# Tuning an antibody against a bacterial carrier domain-containing protein

The target is a bacterial carrier domain-containing protein: MEQKIIGIILHEVSELNEQLDHKVAIENGENAGLYGLTGVLDSLGLVTLIVAVEQAIEDELGLAISLADERAMSQKNSPFRTIGTLADYIVKVSQEEA

The starting antibody Fv, with its heavy (H:) and light (L:) chains each numbered sequentially: VH: EVQLVQSGAEVKKPGASVKVSCKASGYSFTYFHMYWVRQAPGQGLEWIGEILPVEGYTNFNEKFKSRATLTVDTSTSTAYLELSSLRSEDTAVYYCARGYFLKYWGQGTLVTVSS VL: DIQMTQSPSSLSASVGDRVTITCKASQNIGKFLAWFQQKPGKAPKGLIRSAGKLESGVPSRFSGSGSGTDFTLTISSLQPEDFATYYCQQAYNDFYTFGQGTKVEIK

Predicted starting complex, target first:
């Protein structure tokens, strides 16, 4: 599951990069920084990515998941730090929804 | 529209190898797994393995792991299954598929192994 | 391996009948189950993903239910084009497995 989720996130990041001055380093795969100290996205960029990923997960897995309301809680659980941490979080949420 | 178009039927002798191609269109080939499944005549479906094109990450059914090779050419959006050391029991229709739940399938490639 | 067992192996039915096919997983797979239709000489066609979510373009007479180990595909009113073989498939782990199939034949 996780590798399939990483593929989805990489696709959505590659699309978002078309619109960014400072691109996410998708060549780093799961270690690519998204948001926070090592990330390149501002709050608008992150929300844009999250909405796109939520839609892609519904399209692929048939599961409606919500990621947007977790951002405020992320200091302890930093799901938005890298592609890998986001993928891990999505796997957990997808299993709970099932 | 997602389309998966496979190479034509093959006839092989035992001990030979076969390479089946699957040309994809209508989606972002690089970031989505391609799956391979086979079906022996009059029998059910058997998953062979999968590949993520962007990283070349592969995962196989242990039954095929020693004889199957999955590759991609991202410049042509084409996936390949190579199966070596063919036996008569490898006679089957071989399919490529796309989607986490295998929503999209190629038309199939009949591989016949006979002496 | 997660074994998937379908029941029945075959059935005969008339147009308009309600048809029910079951699939049992050897372990809890949550909702990570798909249903497929296959006609002779054709590739399988996806019907249902995530146990109950209809694929686009699939008629509403098809429905899926279940979670965990026990799953059901229902055709509420069988049509002539629905005579086919049906397969379930688990997508819970990295080793995809299929049920043995259920052949739906005209009575």
């Amino acid at each position: 599951m996780e590798q399939k989720i990483i593929g989805i996130i990489l696709h959505e990041v590659s699309e978002l990069n078309e619109q960014l001055d400072h691109k996410v380093a998708i060549e780093n795969g799961e270690n690519a920084g998204l948001y926070g100290l090592t990330g390149v996205l501002d709050s608008l960029g992150l929300v844009t990515l999250i909405v796109a990923v939520e839609q892609a997960i519904e399209d692929e897995l048939g599961l409606a998941i919500s990621l947007a309301d977790e951002r405020a809680m992320s200091q302890k659980n930093s799901p938005f730090r890298t592609i890998g941490t986001l993928a891990d979080y999505i796997v957990k949420v997808s299993q709970e929804e099932a | 529209e997602v389309q998966l178009v496979q190479s034509g039927a093959e006839v092989k002798k035992p001990g030979a190898s076969v390479k089946v191609s699957c040309k994809a269109s209508g989606y972002s080939f690089t970031y989505f797994h391609m799956y391979w499944v086979r079906q022996a005549p009059g029998q059910g479906l058997e998953w062979i393995g999968e590949i993520l094109p962007v990283e070349g990450y592969t995962n196989f059914n242990e039954k095929f792991k020693s004889r199957a090779t999955l590759t991609v050419d991202t410049s042509t959006s084409t996936a390949y299954l190579e199966l070596s050391s063919l036996r008569s029991e490898d006679t089957a229709v071989y399919y490529c598929a796309r989607g986490y739940f295998l929503k999209y399938w190629g038309q199939g490639t009949l591989v016949t192994v006979s002496s | 391996d997660i074994q998937m067992t379908q029941s029945p192996s075959s059935l005969s039915a008339s147009v308009g009948d309600r048809v029910t096919i079951t699939c049992k997983a050897s372990q809890n797979i949550g909702k990570f189950l798909a249903w497929f239709q296959q006609k002779p000489g054709k590739a399988p066609k996806g019907l249902i993903r995530s146990a109950g979510k209809l694929e686009s373009g699939v008629p509403s007479r098809f429905s899926g239910s279940g979670s965990g180990t026990d799953f059901t595909l229902t055709i509420s009113s069988l049509q002539p084009e629905d005579f086919a073989t049906y397969y379930c498939q688990q997508a819970y782990n990295d080793f995809y497995t299929f049920g043995q199939g259920t052949k739906v034949e005209i009575k």

All structures and binding effects here are model predictions, so experiments might show something different.

## R to K at position H:98, Y to M at H:100

What comes of changing two heavy-chain residues while keeping the same charge? The variant ranks far lower than its parent, the starting design. In the parent, H:R98 forms a salt bridge with target E60, while H:Y100 makes a backbone hydrogen bond to E60 and rests against target M1, K4 and L61. The variant has no reliable pose, though lysine's shorter reach and the missing ring could both matter.

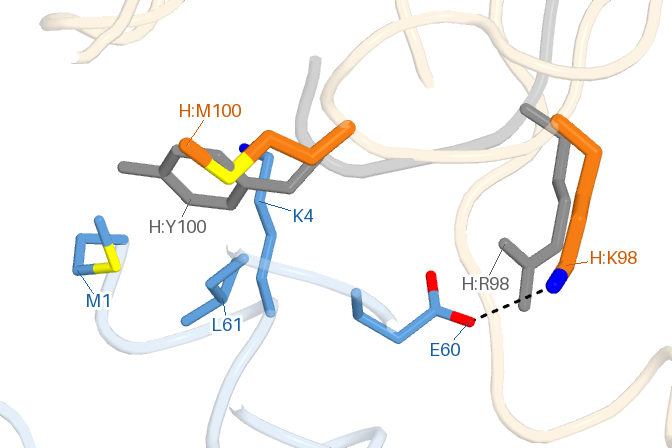
Y to M at H:100 and R to K at H:98, with old side chains gray, new ones orange, and target M1, K4, E60 and L61 blue. In every panel, a dashed line is a polar contact in that particular model; the description keeps to bonds found in a majority of the models.

## G to D at position H:99, G to E at L:30, F to I at L:32

How do two new acids and a branched side chain fare? They are predicted to diminish binding sharply. The parent's glycines H:G99 and L:G30 only graze target E60 and A98, respectively, while L:F32 lies against target M1, L63 and A98. The new contacts are uncertain, but an aspartate near E60 could be repelled.

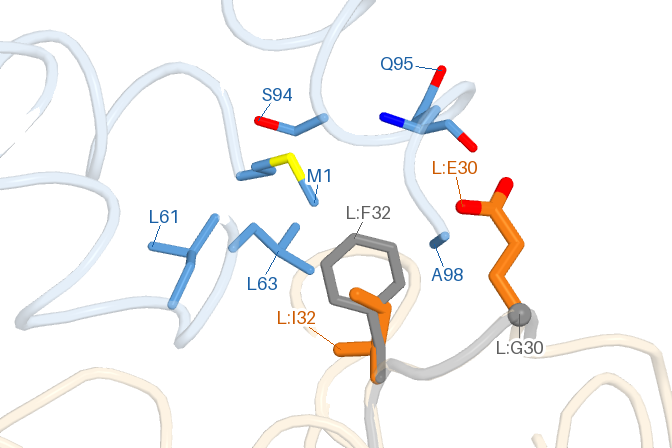
F to I at L:32 and G to E at L:30, overlaid on the parent's pose near target M1, L63 and A98.

## Y to S at position H:31, H to Y at H:33, L to S at H:52

What if two side chains shrink and a third grows? The combination is predicted to destabilize the complex severely. H:Y31 covers target L10, H11 and S14 in the parent, H:H33 meets Q3 and K4, and H:L52 brushes Q3 and G7. Serines would offer these helical residues less surface, although the variant cannot be placed with confidence.

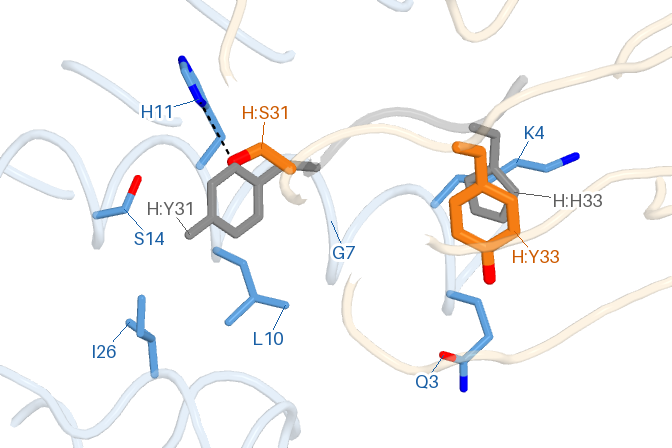
Y to S at H:31 and H to Y at H:33, with target Q3, K4, L10, H11 and S14.

## E to Y at position H:50, R to S at L:49, S to A at L:50

Where does removing two charges and the L:50 hydroxyl leave the design? It ranks far below the parent. H:E50 pairs with the positive charge of target K4, and L:R49 and L:S50 hydrogen-bond to the target backbone at E58 and L61. No dependable pose emerges for the variant, but tyrosine cannot supply that salt bridge, and alanine's side chain cannot hydrogen-bond.

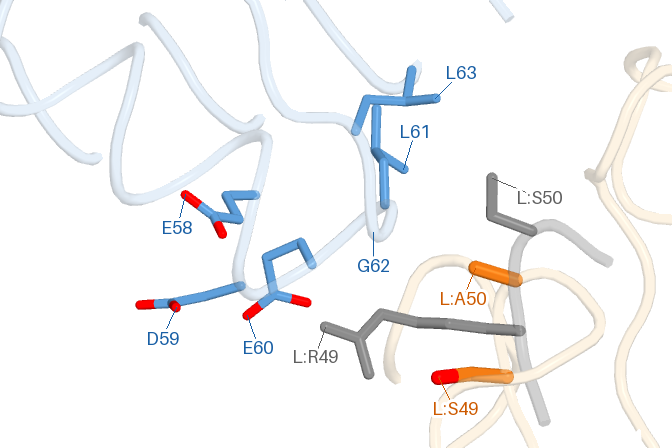
R to S at L:49 and S to A at L:50, beside target E58 through L63.

## Y to L at position H:35, Y to E at H:100

What happens when leucine and glutamate replace two tyrosines? The changes are predicted to diminish binding greatly. Both parent rings touch target K4, and H:Y100 also meets M1 and L61. Glutamate might attract the lysine, but it seems a poor partner for the two nonpolar residues. With the new pose unresolved, that remains a guess.

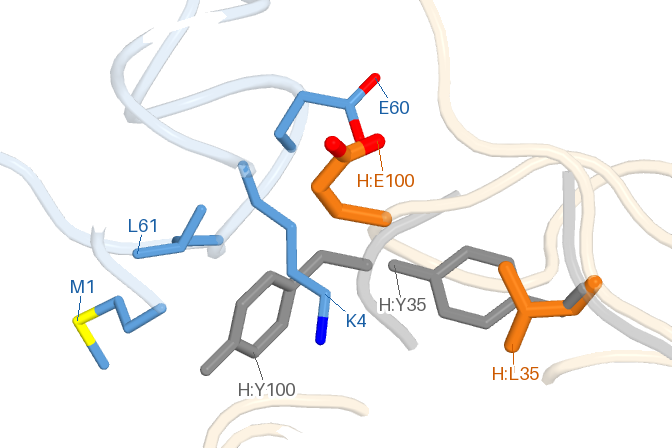
Y to E at H:100 and Y to L at H:35, overlaid on the parent's pose with target M1, K4, E60 and L61.

## E to S at position H:55, R to V at L:49

How does trading two charged residues for smaller, neutral ones play out? This variant ranks higher and becomes the parent. H:E55 skims target Q3, L10 and G29, whereas serine skims only Q3. The framework residue L:R49 bonds to the backbone of target E58 and touches G62, while valine makes no lasting contact.

Elsewhere, H:L52 settles against target G7 and L:K53 against G62, though H:Y100 loses its backbone bond to E60. A small shift in fit may outweigh the lost bonds, but the contacts offer no clear explanation.

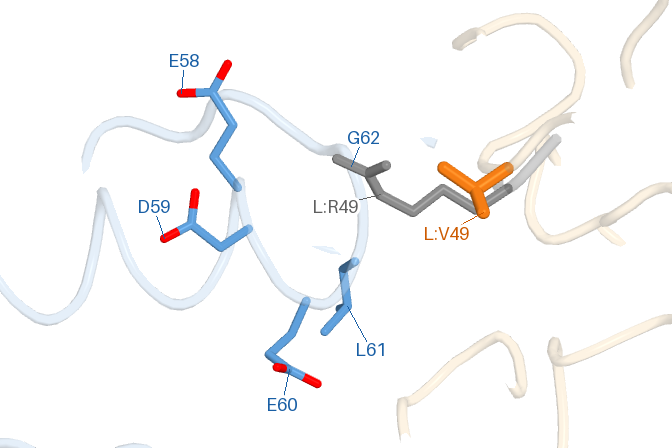
R to V at L:49, alongside target E58 through G62.

## F to E at position H:32, K to R at L:53, Y to F at L:96

What does a new acid do alongside two conservative changes? Together they are predicted to destabilize the complex strongly. H:F32 sits against target H11 and E60, and its replacement puts a negative charge close to E60. That repulsion plausibly outweighs two gains: L:R53 adds a hydrogen bond to the backbone of target E58, and L:F96 meets K4 more fully than tyrosine does.

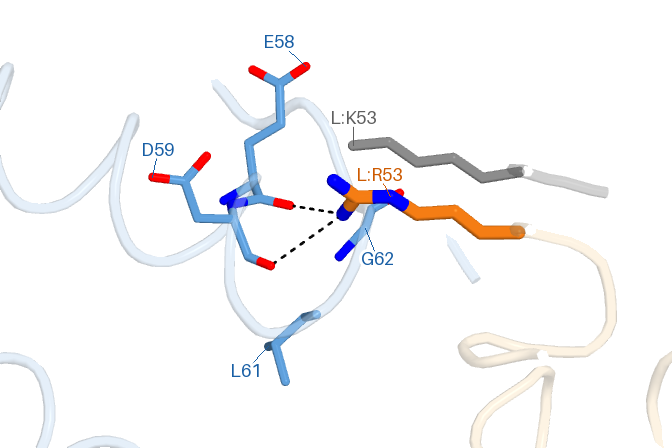
K to R at L:53, with target E58, D59, L61 and G62.

## Y to R at position H:35, L to F at H:52, Y to N at H:100

Does removing two rings and adding another shift the ranking? The variant ranks much lower. In the parent, H:Y35 contacts target K4, H:L52 lies over G7, and H:Y100 spans M1, K4 and L61. There is no trustworthy new pose, but arginine could repel K4, phenylalanine could crowd G7, and asparagine offers little nonpolar surface.

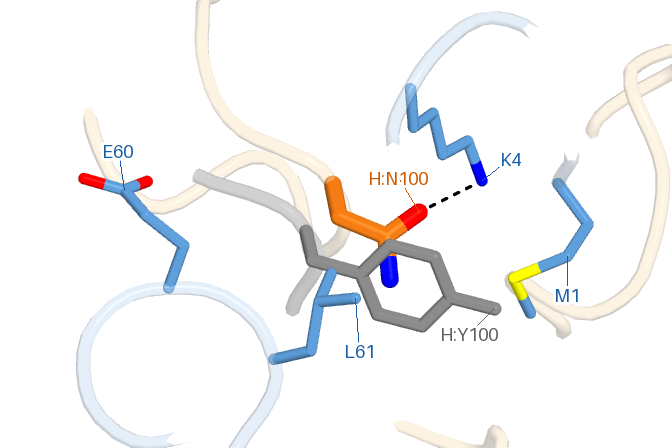
Y to N at H:100, among target M1, K4, E60 and L61.

## F to N at position H:32, S to W at L:50

What if the heavy chain loses an aromatic residue and the light chain gains one? The pair is predicted to diminish binding substantially. H:N32 loses the ring's contact with target H11 and scarcely reaches E60. L:W50 gives up serine's hydrogen bond to the backbone of target L61 and leans on L63, E97 and A98. Meanwhile L:F32 loses L63 and A98, suggesting that tryptophan displaces its neighbor.

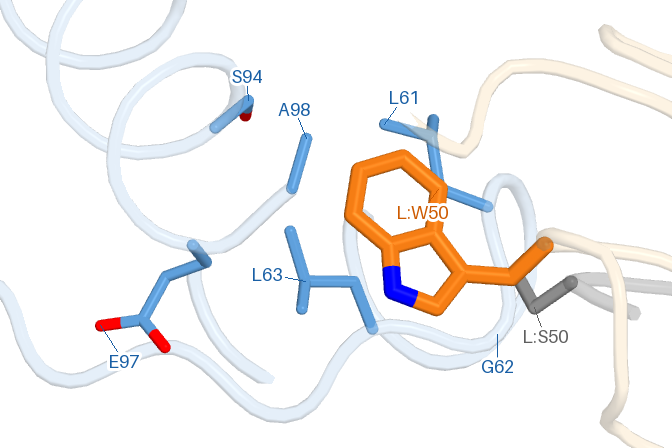
S to W at L:50, with target L61, G62, L63, E97 and A98.

## Y to N at position H:31, D to Y at L:94

How does the design respond to losing one tyrosine and gaining another? It ranks far lower. The changes remove the H:Y31 ring from target L10, H11 and S14, along with L:D94, which in this parent bonds to the backbone of target M1 and forms a salt bridge with K4. Either loss could explain why no convincing pose appears.

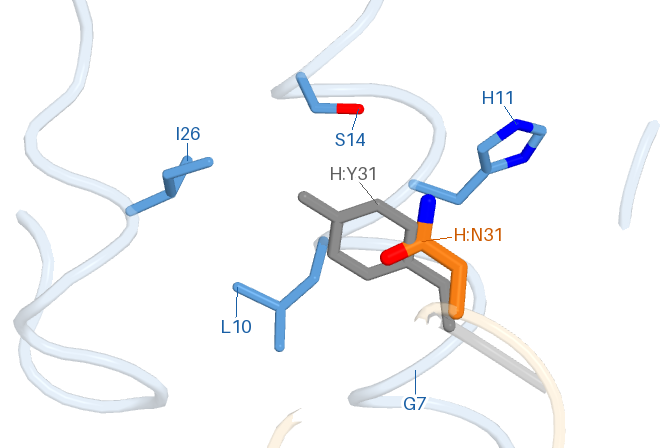
Y to N at H:31, overlaid on the parent's pose near target L10, H11 and S14.

## Y to R at position H:31, Y to M at H:57

What do long, flexible side chains do in place of two rings? They are predicted to destabilize the complex greatly. The parent sets H:Y31 against target L10, H11 and S14, and H:Y57 against Q3. Flat, rigid rings may suit this helical surface better, but the variant's own contacts are too uncertain to tell.

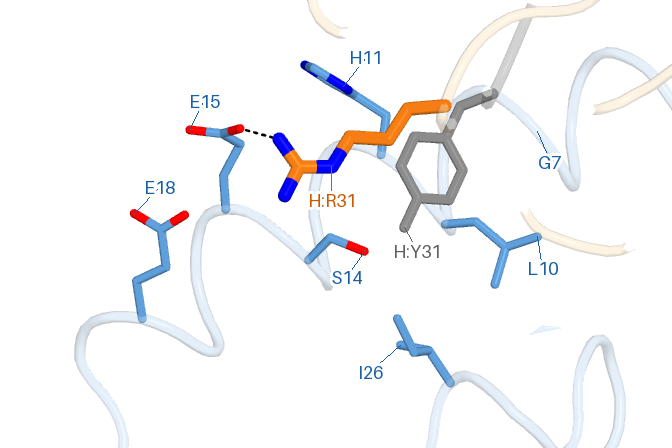
Y to R at H:31, with target L10, H11, S14, E15 and E18.

## Y to I at position H:100, D to Y at L:94

What happens when tyrosine at L:94 comes with an isoleucine instead? This pairing ranks far below the parent. H:I100 keeps the contacts with target M1, K4 and L61, but L:Y94 loses aspartate's hydrogen bond and salt bridge and merely grazes K4. Packing also lapses between H:H33 and target Q3, H:L52 and G7, and L:F32 and L63, which suggests a wider loosening.

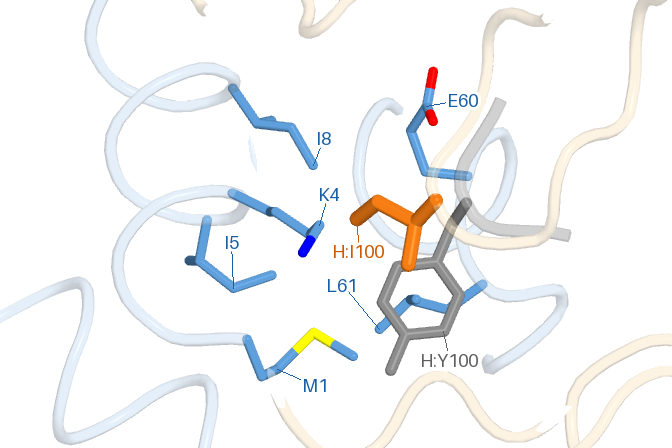
Y to I at H:100, near target M1, K4, I8 and L61.

## F to N at position H:32, F to K at H:101

How do polar residues serve in place of two phenylalanines? They are predicted to diminish binding steeply. H:F32 contacts target H11 and E60 in the parent, and H:F101 covers L61. The variant's placement is unclear, though burying lysine's charge against a leucine would probably be costly.

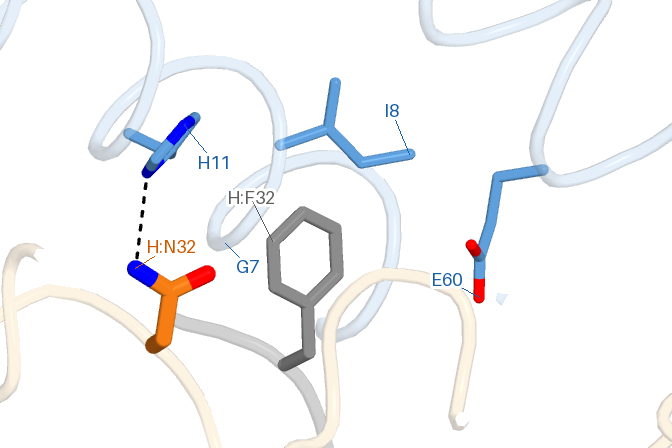
F to N at H:32, with target G7, I8, H11 and E60.

## Y to I at position H:31, Y to F at H:100, D to N at L:94

What follows from making three side chains less polar? The variant ranks much lower, with no reliable pose. Isoleucine removes the ring lying on target L10, H11 and S14, and asparagine cannot keep the L:D94 salt bridge to K4. Phenylalanine preserves the ring that meets target M1, K4 and L61, so it looks the mildest change, though the three effects cannot be separated.

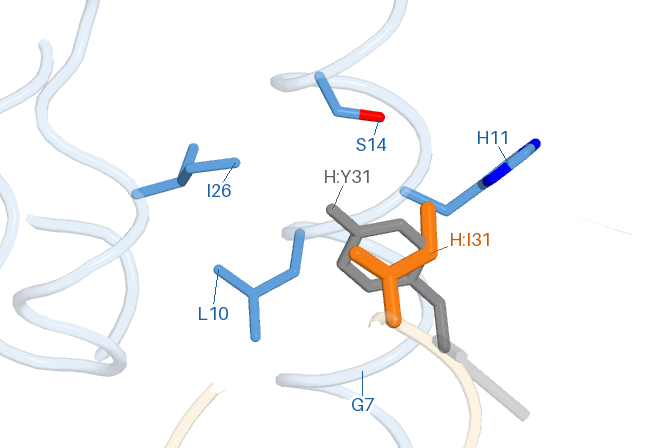
Y to I at H:31, beside target L10, H11 and S14.

## F to I at position H:32, F to L at L:32

What if two rings give way to other hydrophobic side chains? The changes are predicted to destabilize the complex markedly. The parent's H:F32 meets target H11 and E60, and L:F32 meets M1, L63 and A98. The new arrangement is uncertain, but shape may matter as well as hydrophobicity at one or both sites.

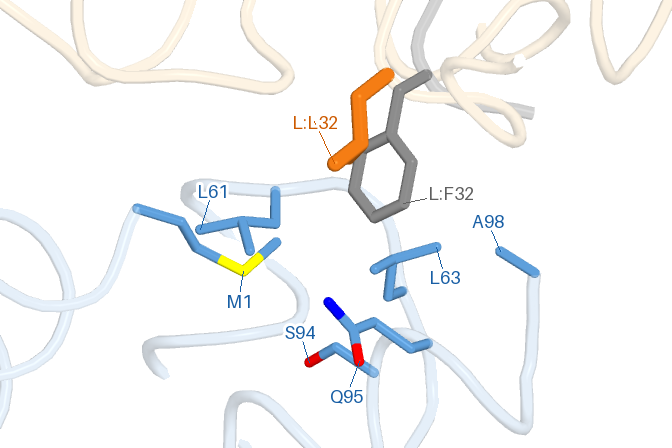
F to L at L:32, with target M1, L63, Q95 and A98.

## Y to K at position H:57, Y to W at L:96

How do lysine and tryptophan compare with two tyrosines? The resulting variant ranks far lower. H:K57 keeps the contact with target Q3 and adds a hydrogen bond, while L:W96 presses on K4, which tyrosine only brushes. L:Y92 gains a contact with target Q95, and H:S28 loses one with H11. These contacts do not explain so large a drop.

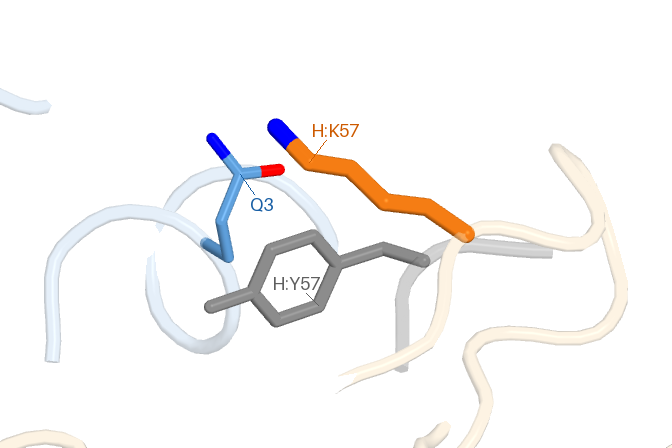
Y to K at H:57, next to target Q3.

## S to W at position H:28, G to S at L:30, K to A at L:31

What does one bulky residue do in the company of two small ones? The trio is predicted to diminish binding sharply. H:W28 retains serine's contact with target H11 and adds a hydrogen bond. Both light-chain positions still just skim target A98, with L:S30 also grazing Q95. Nothing in these contacts accounts for the result.

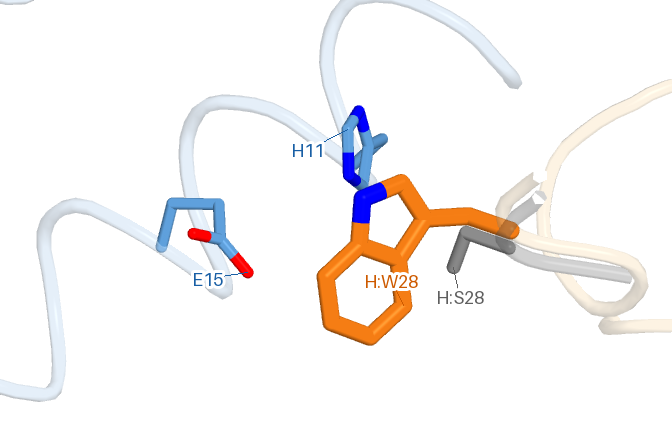
S to W at H:28, with target H11 and E15.

## F to Y at position H:32, Y to F at H:100, V to R at L:49

What if one ring gains a hydroxyl, another loses one, and the original arginine returns? The changes are predicted to boost binding, and all are kept. H:Y32 holds on to target H11 and E60, adds a hydrogen bond to H11, and reaches I8. H:F100 still covers target M1, K4 and L61 and regains the backbone bond to E60.

Unlike valine, L:R49 contacts target G62, and L:Y96 now hydrogen-bonds to K4. Keeping both rings while adding polar contacts is a plausible reason for the gain, but no single change can take the credit.

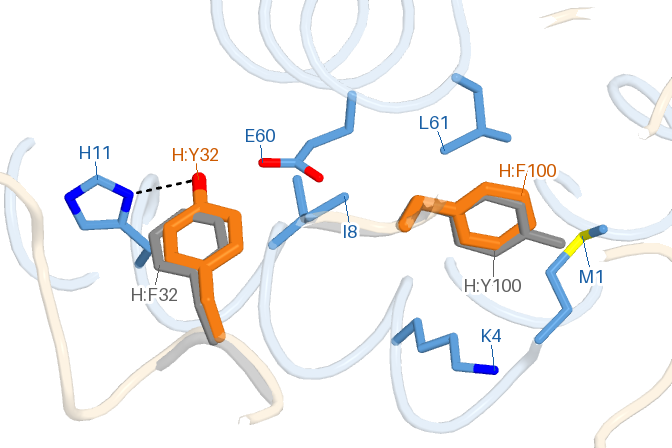
Y to F at H:100 and F to Y at H:32, with target M1, K4, I8, H11, E60 and L61.

## The resulting design and what the target wants

That last variant is the best overall and ranks far higher than the start. Its net changes are F to Y at position H:32, E to S at H:55 and Y to F at H:100, and its interface is predicted with confidence.

Its sequence is: VH: EVQLVQSGAEVKKPGASVKVSCKASGYSFTYYHMYWVRQAPGQGLEWIGEILPVSGYTNFNEKFKSRATLTVDTSTSTAYLELSSLRSEDTAVYYCARGFFLKYWGQGTLVTVSS VL: DIQMTQSPSSLSASVGDRVTITCKASQNIGKFLAWFQQKPGKAPKGLIRSAGKLESGVPSRFSGSGSGTDFTLTISSLQPEDFATYYCQQAYNDFYTFGQGTKVEIK

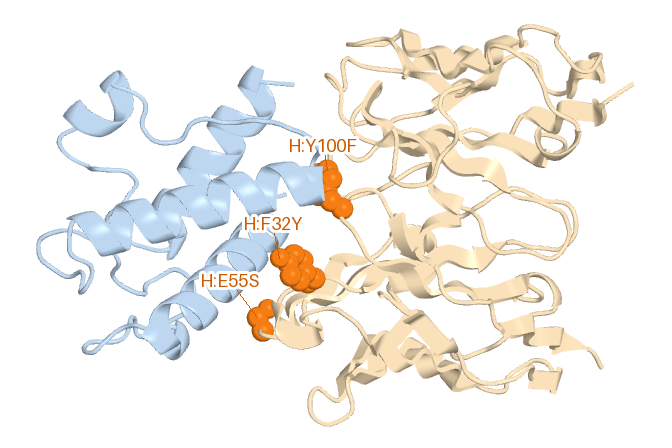
The whole final complex, with the target pale blue, the binder pale orange, and side chains that differ from the start as orange spheres.

The predictions favor aromatic side chains across this site. H:Y31 and H:Y32 cover the target helix around I8, L10, H11 and S14, while H:H33, H:Y35 and H:Y57 gather around Q3 and K4. H:F100, H:F101 and L:F32 cover the target's nonpolar M1, L61 and L63.

They also favor matched charges and well-placed hydrogen bonds. H:E50 pairs with target K4, H:R98 with E60, and L:K53 with E58. The short, polar L:S50 and L:D94 bond to the target backbone at L61 and M1, while H:S28 and H:Y32 bond to target H11 and L:Y96 to K4.

The predictions argue against an acid beside target E60, a bulky residue at L:50, losing the aspartate at L:94, and replacing the rings at H:31, H:32, H:100 or L:32 with nonaromatic side chains. Since every variant combines changes, these are patterns rather than isolated effects. Overall, the predictions favor keeping those rings and the charge pairs in place while making small polar adjustments around them.